Interviewer: A methionine sits on a helix of this target, near a phenylalanine and just ahead of a loop with paired prolines. The protein is an ABM domain-containing protein from Leotiomyceta, and the binder is a nanobody.

The target sequence is: MKMMLPFPKIPTFVHYELVPSGSGVAQKMSEEVAIVAIIQPAPGKLDRVRELFKAGLEYMQANEPETLEFSIYEEHGEAGVKLFMVERYASQAAMHKHESSDNYKAFFKTMMDEEILAGPPTISKGKYWLALRR

The starting nanobody is: QVQLQESGGGLVQAGGSLRLSCAASGSTDNVFVYGWYRQAPGKEREQVAGIFFEFLTKYADSVKGRFTISRDNDTVYLQMNSLKPEDTAVYYCAAGRWARGLGSPSYAYWGQGTQVTVSS

Co-folded model of the target and the binder:
């Protein structure tokens, strides 16, 4: 995790996409921002963290239309479970709105109060370079 | 590596205010915890305030209601109001990657300190 190679800062450009040139889709994708985050629950905390994320998804569904994707992947290994969040926001402003919400703050307060994490989270923020979507 | 630079210390009369700043530079992307500590002559260094994830705050009982920690990107502030002579100390900024919980943060990086002197 500490040895991740960061991508270079993404230059301002319009992504080449499967849509017509100059389309609003290309403009919207160049404004979108992404987060990939990794956490590892402490021993005995996996079900609790699942409850917290389920509640968070329900909140985002109801209250955050500009949070375009919040996908949670579980990797199960002998050392335990890792949770990967793949997040997509319509803009930098949408991401900041998510991070400033009462729900976001309550989520992290609960994680700290209940000592849910086995170690520091890994958080990587960026913009999309290329995507294939069907 | 993270470097911390404090500023804003000085001499102030009791009842007055000061605002301390701490600029963090270097490899700050995974710094999740900042704090302010102080050390008065002949006393042990004590935590004054901590801030986690830009918004979760903790204060020593002796400063609750008078001091406010805040963070804007890689700059951390300590607003100190209603200052008392017993607040006289060298104030240190600290930073770390991890804290198990709000009560016992682990700080790997420290500034050189800034003197705050409160006259009666």
């Amino acid at each position: 995790m500490k040895m991740m190679l960061p991508f270079p800062k993404i230059p301002t450009f319009v992504h080449y996409e499967l849509v017509p040139s100059g389309s609003g889709v290309a403009q919207k994708m160049s404004e979108e921002v992404a987060i990939v985050a990794i956490i590892q629950p402490a021993p005995g905390k996996l079900d609790r963290v699942r409850e917290l994320f389920k509640a968070g998804l329900e909140y985002m569904q109801a209250n955050e239309p500009e949070t375009l994707e919040f996908s949670i992947y579980e990797e199960h290994g002998e050392a335990g479970v890792k949770l990967f969040m793949v997040e997509r926001y319509a803009s930098q402003a949408a991401m900041h709105k998510h991070e400033s919400s009462d729900n976001y703050k309550a989520f992290f307060k609960t994680m700290m109060d209940e000592e849910i994490l086995a170690g520091p989270p890994t958080i990587s923020k960026g913009k999309y370079w290329l995507a294939l979507r069907r | 590596q993270v470097q911390l630079q404090e500023s804003g210390g000085g001499l102030v009369q009791a009842g007055g205010s000061l605002r301390l700043s701490c600029a963090a530079s270097g490899s700050t992307d995974n710094v999740f915890v900042y704090g302010w500590y102080r050390q008065a002559p002949g006393k042990e260094r004590e935590q004054v305030a901590g801030i986690f994830f830009e918004f979760l705050t903790k204060y020593a009982d002796s400063v609750k209601g008078r001091f406010t920690i805040s963070r804007d990107n890689d700059t951390v502030y300590l607003q100190m109001n209603s200052l008392k002579p017993e607040d006289t100390a060298v104030y240190y900024c600290a930073a770390g990657r991890w804290a198990r919980g709000l009560g016992s943060p682990s700080y790997a990086y420290w500034g050189q300190g800034t003197q705050v002197t409160v006259s009666s």

How should we read the trials?

Designer: All structures and changes in binding are computed, not measured. Numbering runs sequentially along each chain, without an antibody scheme. Substitutions are always in the binder, and each trial is compared with the working design, the best so far.

Interviewer: What about N30V in CDR1 with W98T in CDR3?

Designer: The starting nanobody has no reliable pose, so neither residue has known partners. The pair is predicted to weaken binding. The pose stays uncertain, leaving no contacts to explain why.

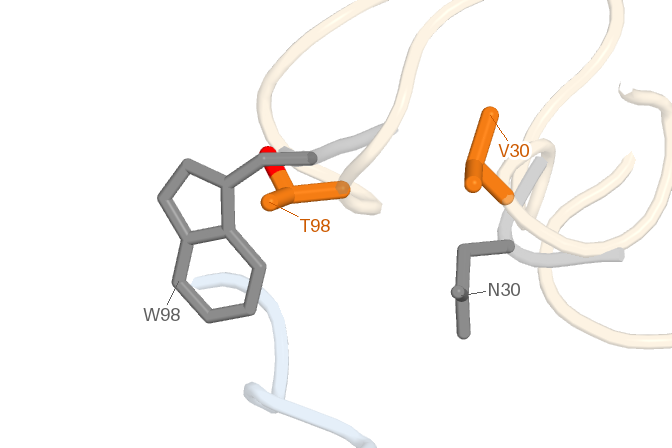
W98T and N30V, with the old binder laid onto the new pose and no target residue near enough to draw; close-ups show old side chains gray, new ones orange and target residues blue. In every panel, a dashed line is a polar contact in that particular model; only those that persist from model to model count as bonds in the text.

Interviewer: And W98S with L102E, both in CDR3?

Designer: Again, the original contacts are unknown. This is expected to hurt, and no clear pose emerges. Trading two hydrophobic side chains for polar ones may remove useful surface for packing.

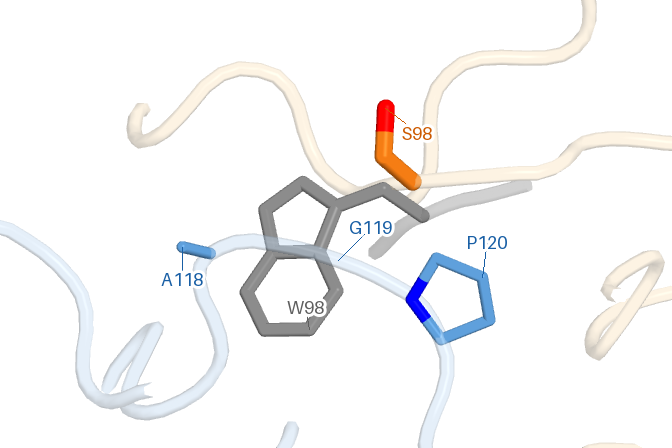
W98S near target A118, G119 and P120, with the old binder laid onto the new pose.

Interviewer: How about F32Y in CDR1 and F55T in CDR2?

Designer: Neither phenylalanine has a dependable placement. The substitutions are predicted to be tolerated, but with the pose still unresolved, that says little about either ring.

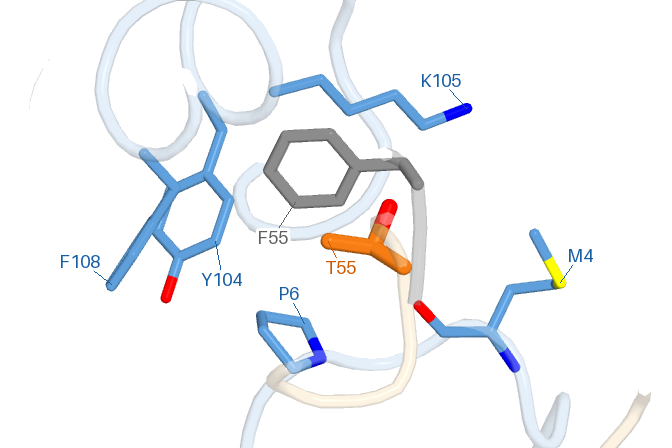
F55T beside target M4, P6, Y104, K105 and F108.

Interviewer: What do G96A and G103R do?

Designer: They replace CDR3 glycines with no established contacts. The pair is predicted to improve binding and enters the working design. A credible pose now appears, although neither new residue touches the target consistently. Losing two flexible glycines might steady the loop.

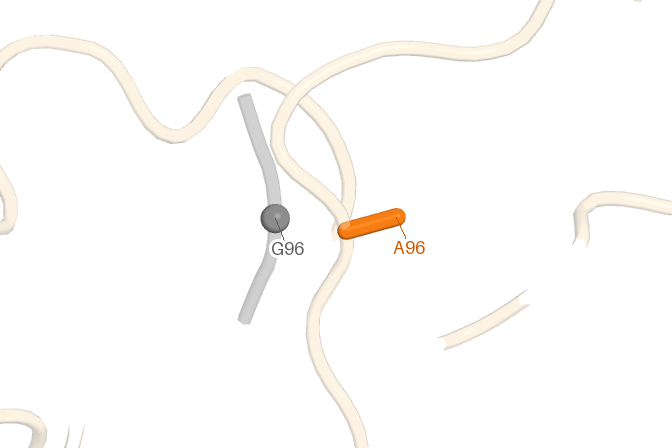
G96A, with no target residue near enough to draw.

Interviewer: Next, F52Q and F55L in CDR2?

Designer: Binder F52 rests on target M112, and F55 lies against target Y104, K105 and F108. The change is predicted to be severely damaging, and the pose becomes unreliable. A polar amide and a smaller leucine probably cover this helix less well than two rings.

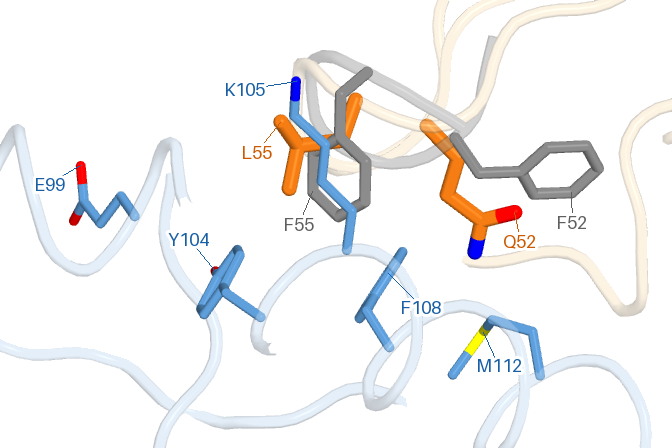
F55L and F52Q among target E99, Y104, K105, F108 and M112.

Interviewer: What happens with F32N and F53G?

Designer: Binder F32 leans on target P120 and P121, while CDR2's F53 meets target F108 and M112. This variant is inferior by the score and has no trustworthy pose. Removing both rings may strip too much packing from the helix and the loop.

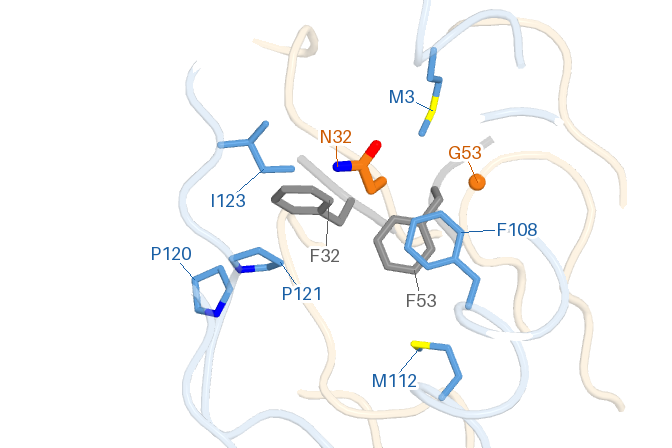
F32N and F53G near target M3, F108, M112, P120, P121 and I123.

Interviewer: Suppose F32N comes with F53K instead?

Designer: The same rings go, from the same target prolines and helix. This pair is predicted to be tolerated, with no gain, so the working design stays. N32 has no lasting contact, and K53 only grazes target Y104. Binder F52 picks up target F108, while W98 leaves target M112. Lysine's long chain may fill space that glycine leaves empty.

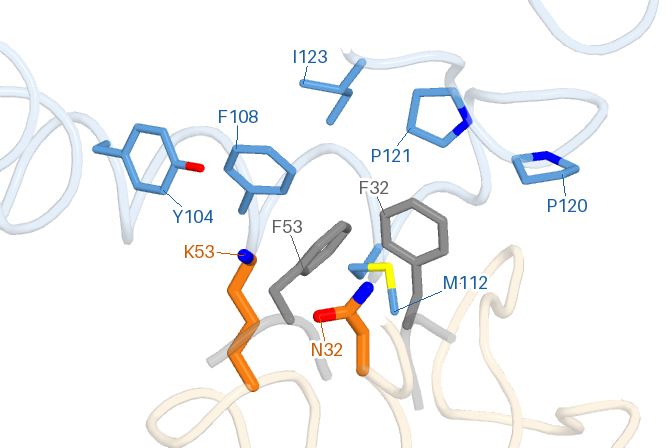
F32N and F53K near target Y104, F108, M112, P120, P121 and I123.

Interviewer: And L56F with R100S?

Designer: CDR2's L56 sits against target K109 and M112, and CDR3's R100 against target E115. The pair is predicted to impair binding, and the pose is no longer clear. The ring may crowd the helix, or serine may be too short to replace arginine beside the glutamate.

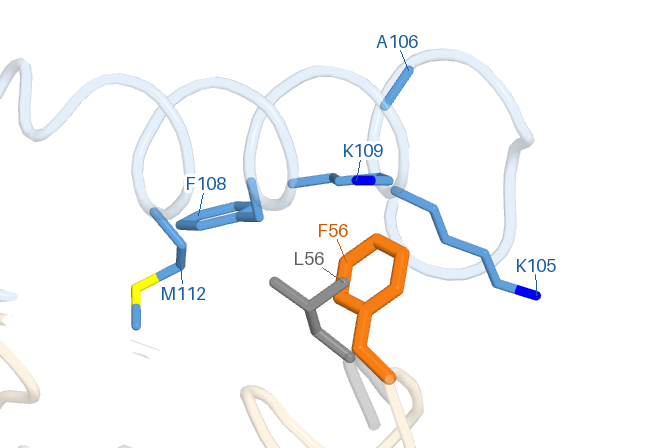
L56F beside target K105, A106, F108, K109 and M112.

Interviewer: What of F52V and G101S?

Designer: Binder F52 contacts target M112, and CDR3's G101 brushes target M112 and E115. Together they are predicted to be advantageous, and both are kept. V52 and S101 retain those contacts, but the pose shifts: binder F53 gains target P121, and both F53 and L102 leave target M112. A smaller hydrophobic residue at 52 may let the binder settle differently, though serine could contribute too.

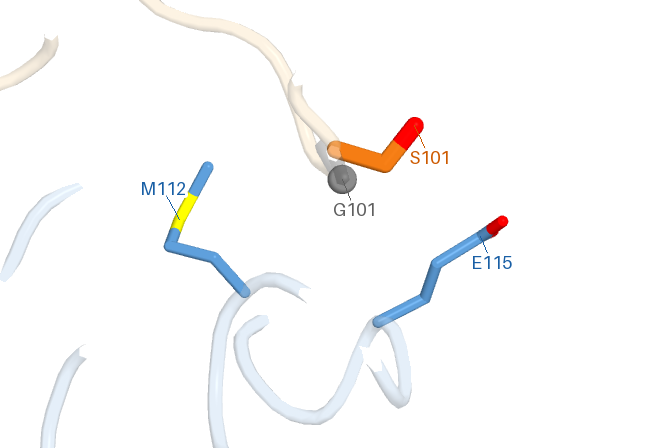
G101S beside target M112 and E115.

Interviewer: How do L56I and A99R fare?

Designer: Binder L56 now lies across target F108, K109 and M112, and CDR3's A99 just reaches M112. Predicted binding weakens sharply, with no dependable pose. Isoleucine branches closer to the backbone and may fit poorly, or arginine may be too bulky beside the methionine.

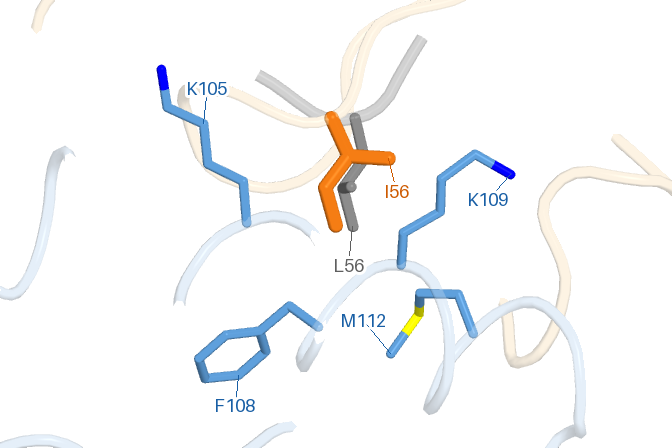
L56I beside target K105, F108, K109 and M112.

Interviewer: Then V52E with L56M?

Designer: Both binder residues touch target M112, and L56 also meets F108 and K109. This is expected to hurt badly, and the pose becomes uncertain. A charge against methionine is a plausible cause, echoing the earlier glutamine at 52, but neither polar residue is tested alone.

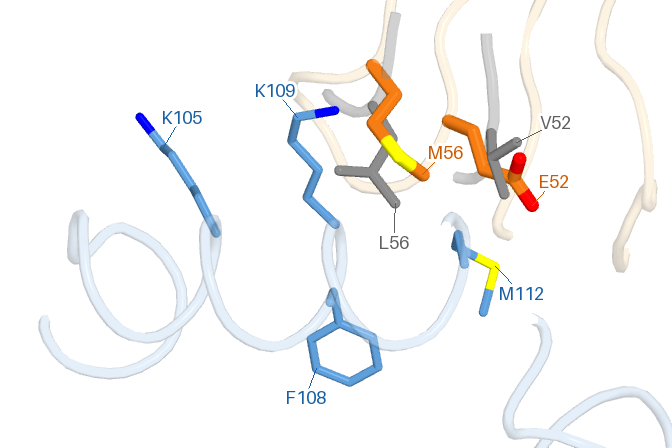
L56M and V52E near target K105, F108, K109 and M112.

Interviewer: What about W98Q and R103K?

Designer: Binder W98 spreads over target M112, L117, G119, P120 and P121, while R103 has no stable partner. The variant is far inferior by the score and lacks a convincing pose. Since lysine preserves the charge at 103, the likelier cause is losing tryptophan's broad ring against the target loop.

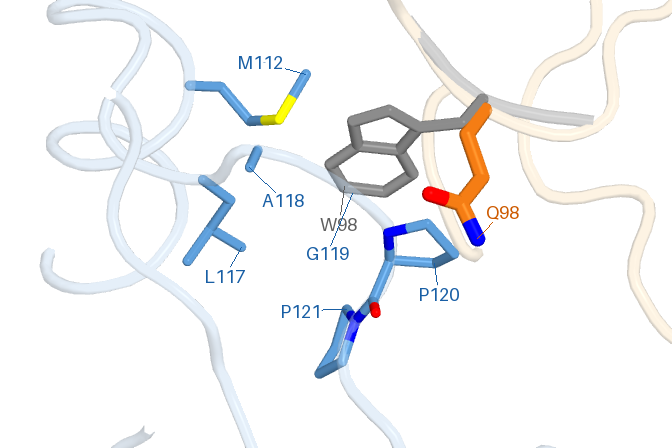
W98Q near target M112, L117, A118, G119, P120 and P121, with the variant laid onto the earlier design's pose.

Interviewer: And E54D in CDR2 with P105L in CDR3?

Designer: Neither original residue holds a consistent contact. The pair is predicted to strengthen binding and joins the working design. D54 now rests against target M4, while binder L105 still has no regular partner. The shorter acid may fit better, or replacing proline may let CDR3 relax.

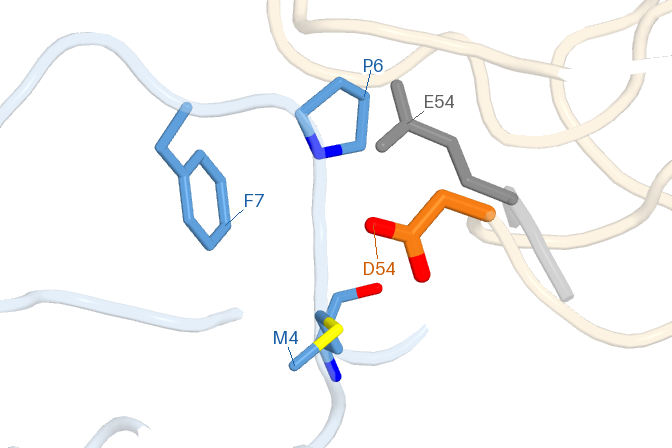
E54D near target M4, P6 and F7.

Interviewer: What comes of F53G with R103S?

Designer: In this working design, binder F53 nestles against target M3, L5 and F108, and R103 forms a salt bridge with target E115. The substitutions are predicted to be damaging. Neither new residue keeps a firm contact, although binder V52 gains target F108. Lost packing, the lost charge pair, or both could explain it.

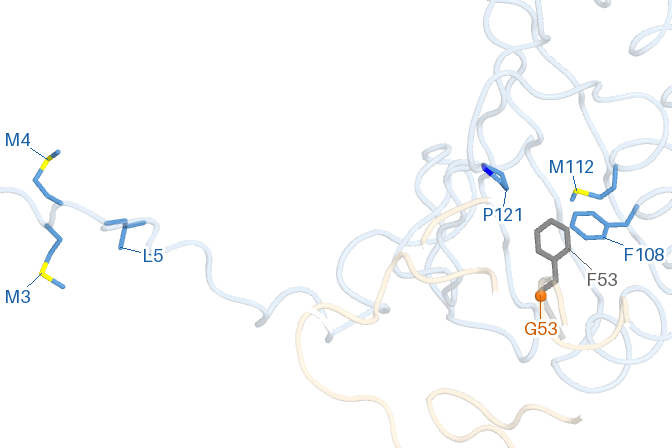
F53G among target M3, M4, L5, F108, M112 and P121.

Interviewer: How about L56K and A99V?

Designer: Binder L56 contacts target K109 and M112, and A99 skims M112. This is predicted to impair binding greatly, leaving no reliable pose. The new lysine may be repelled by target K109, or valine may crowd a space suited to alanine.

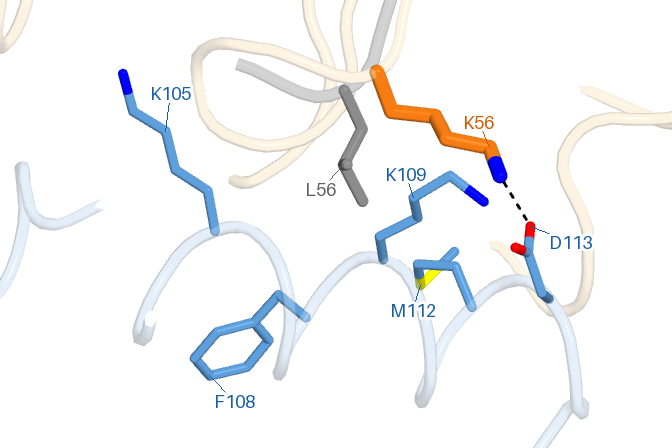
L56K beside target K105, F108, K109, M112 and D113.

Interviewer: And F32N with F53L?

Designer: Binder F32 covers target P120 and P121, and F53 meets target M3, L5 and F108. The pair is expected to hurt. The pose moves, N32 makes no steady contact, and L53 keeps only target F108. Packing seems to be lost with nothing to compensate.

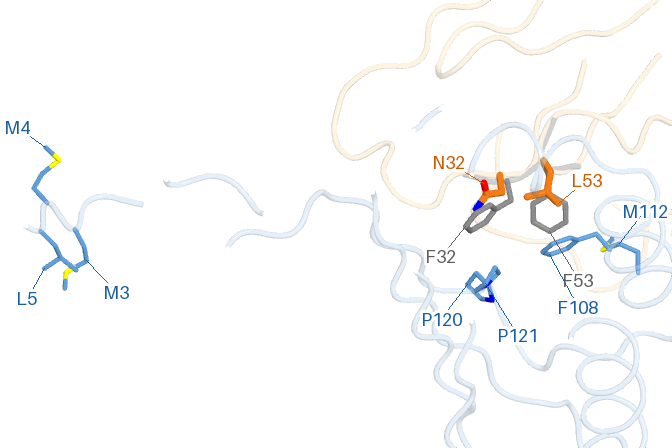
F53L and F32N near target M3, M4, L5, F108, M112, P120 and P121.

Interviewer: What about F32N and F53K on this working design?

Designer: The rings give up those same contacts with the target's prolines, M3, L5 and F108. Here the pair is expected to help, and it is carried forward. N32 again has no firm partner, but in a shifted pose K53 lies along target F108 and hydrogen bonds to Y104. Binder V52 gains target F108, and R100 hydrogen bonds to the backbone of target L117 and A118, while W98 releases target M112 and L117.

Only position 53 differs from the preceding trial, so lysine accounts for that difference, probably by combining a greasy stem with a polar tip. The same pair brings no gain earlier, which suggests it depends on the intervening substitutions.

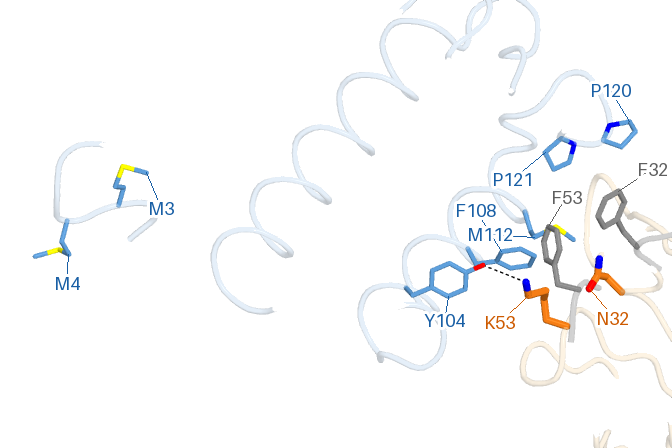
F53K and F32N near target M3, M4, Y104, F108, M112, P120 and P121.

Interviewer: Which design is best overall?

Designer: The one carrying F32N, F52V, F53K, E54D, G96A, G101S, G103R and P105L. It is far superior to the start by the score, with a moderately confident predicted interface.

Its sequence is: QVQLQESGGGLVQAGGSLRLSCAASGSTDNVNVYGWYRQAPGKEREQVAGIVKDFLTKYADSVKGRFTISRDNDTVYLQMNSLKPEDTAVYYCAAARWARSLRSLSYAYWGQGTQVTVSS

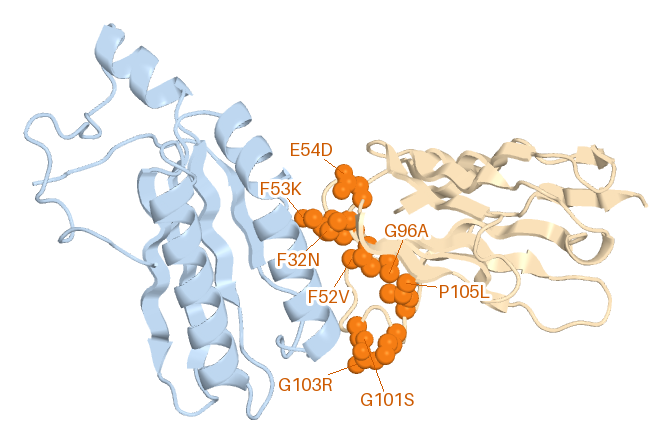
The final complex, with the target pale blue, the binder pale orange and side chains that differ from the start as orange spheres.

Interviewer: So what does this target want from a binder?

Designer: The predictions favor hydrophobic CDR2 side chains on the target helix: V52 against F108 and M112, F55 against K105 and F108, and L56 across F108, K109 and M112. In this setting, binder position 53 suits lysine, which can lie on target F108 and hydrogen bond to Y104.

In CDR3, they favor a broad ring, W98, over target G119, P120 and P121. Binder R100 and the small S101 rest against target E115, with R100 also bonding to the loop backbone. Binder R103 pairs with E115's charge and hydrogen bonds to the backbone of target D113.

They disfavor variants with polar residues at binder position 52, glycine at 53, anything larger than alanine at 99, or replacements for L56, W98 or the two arginines. Because substitutions always come in pairs, those warnings are inferences about each position.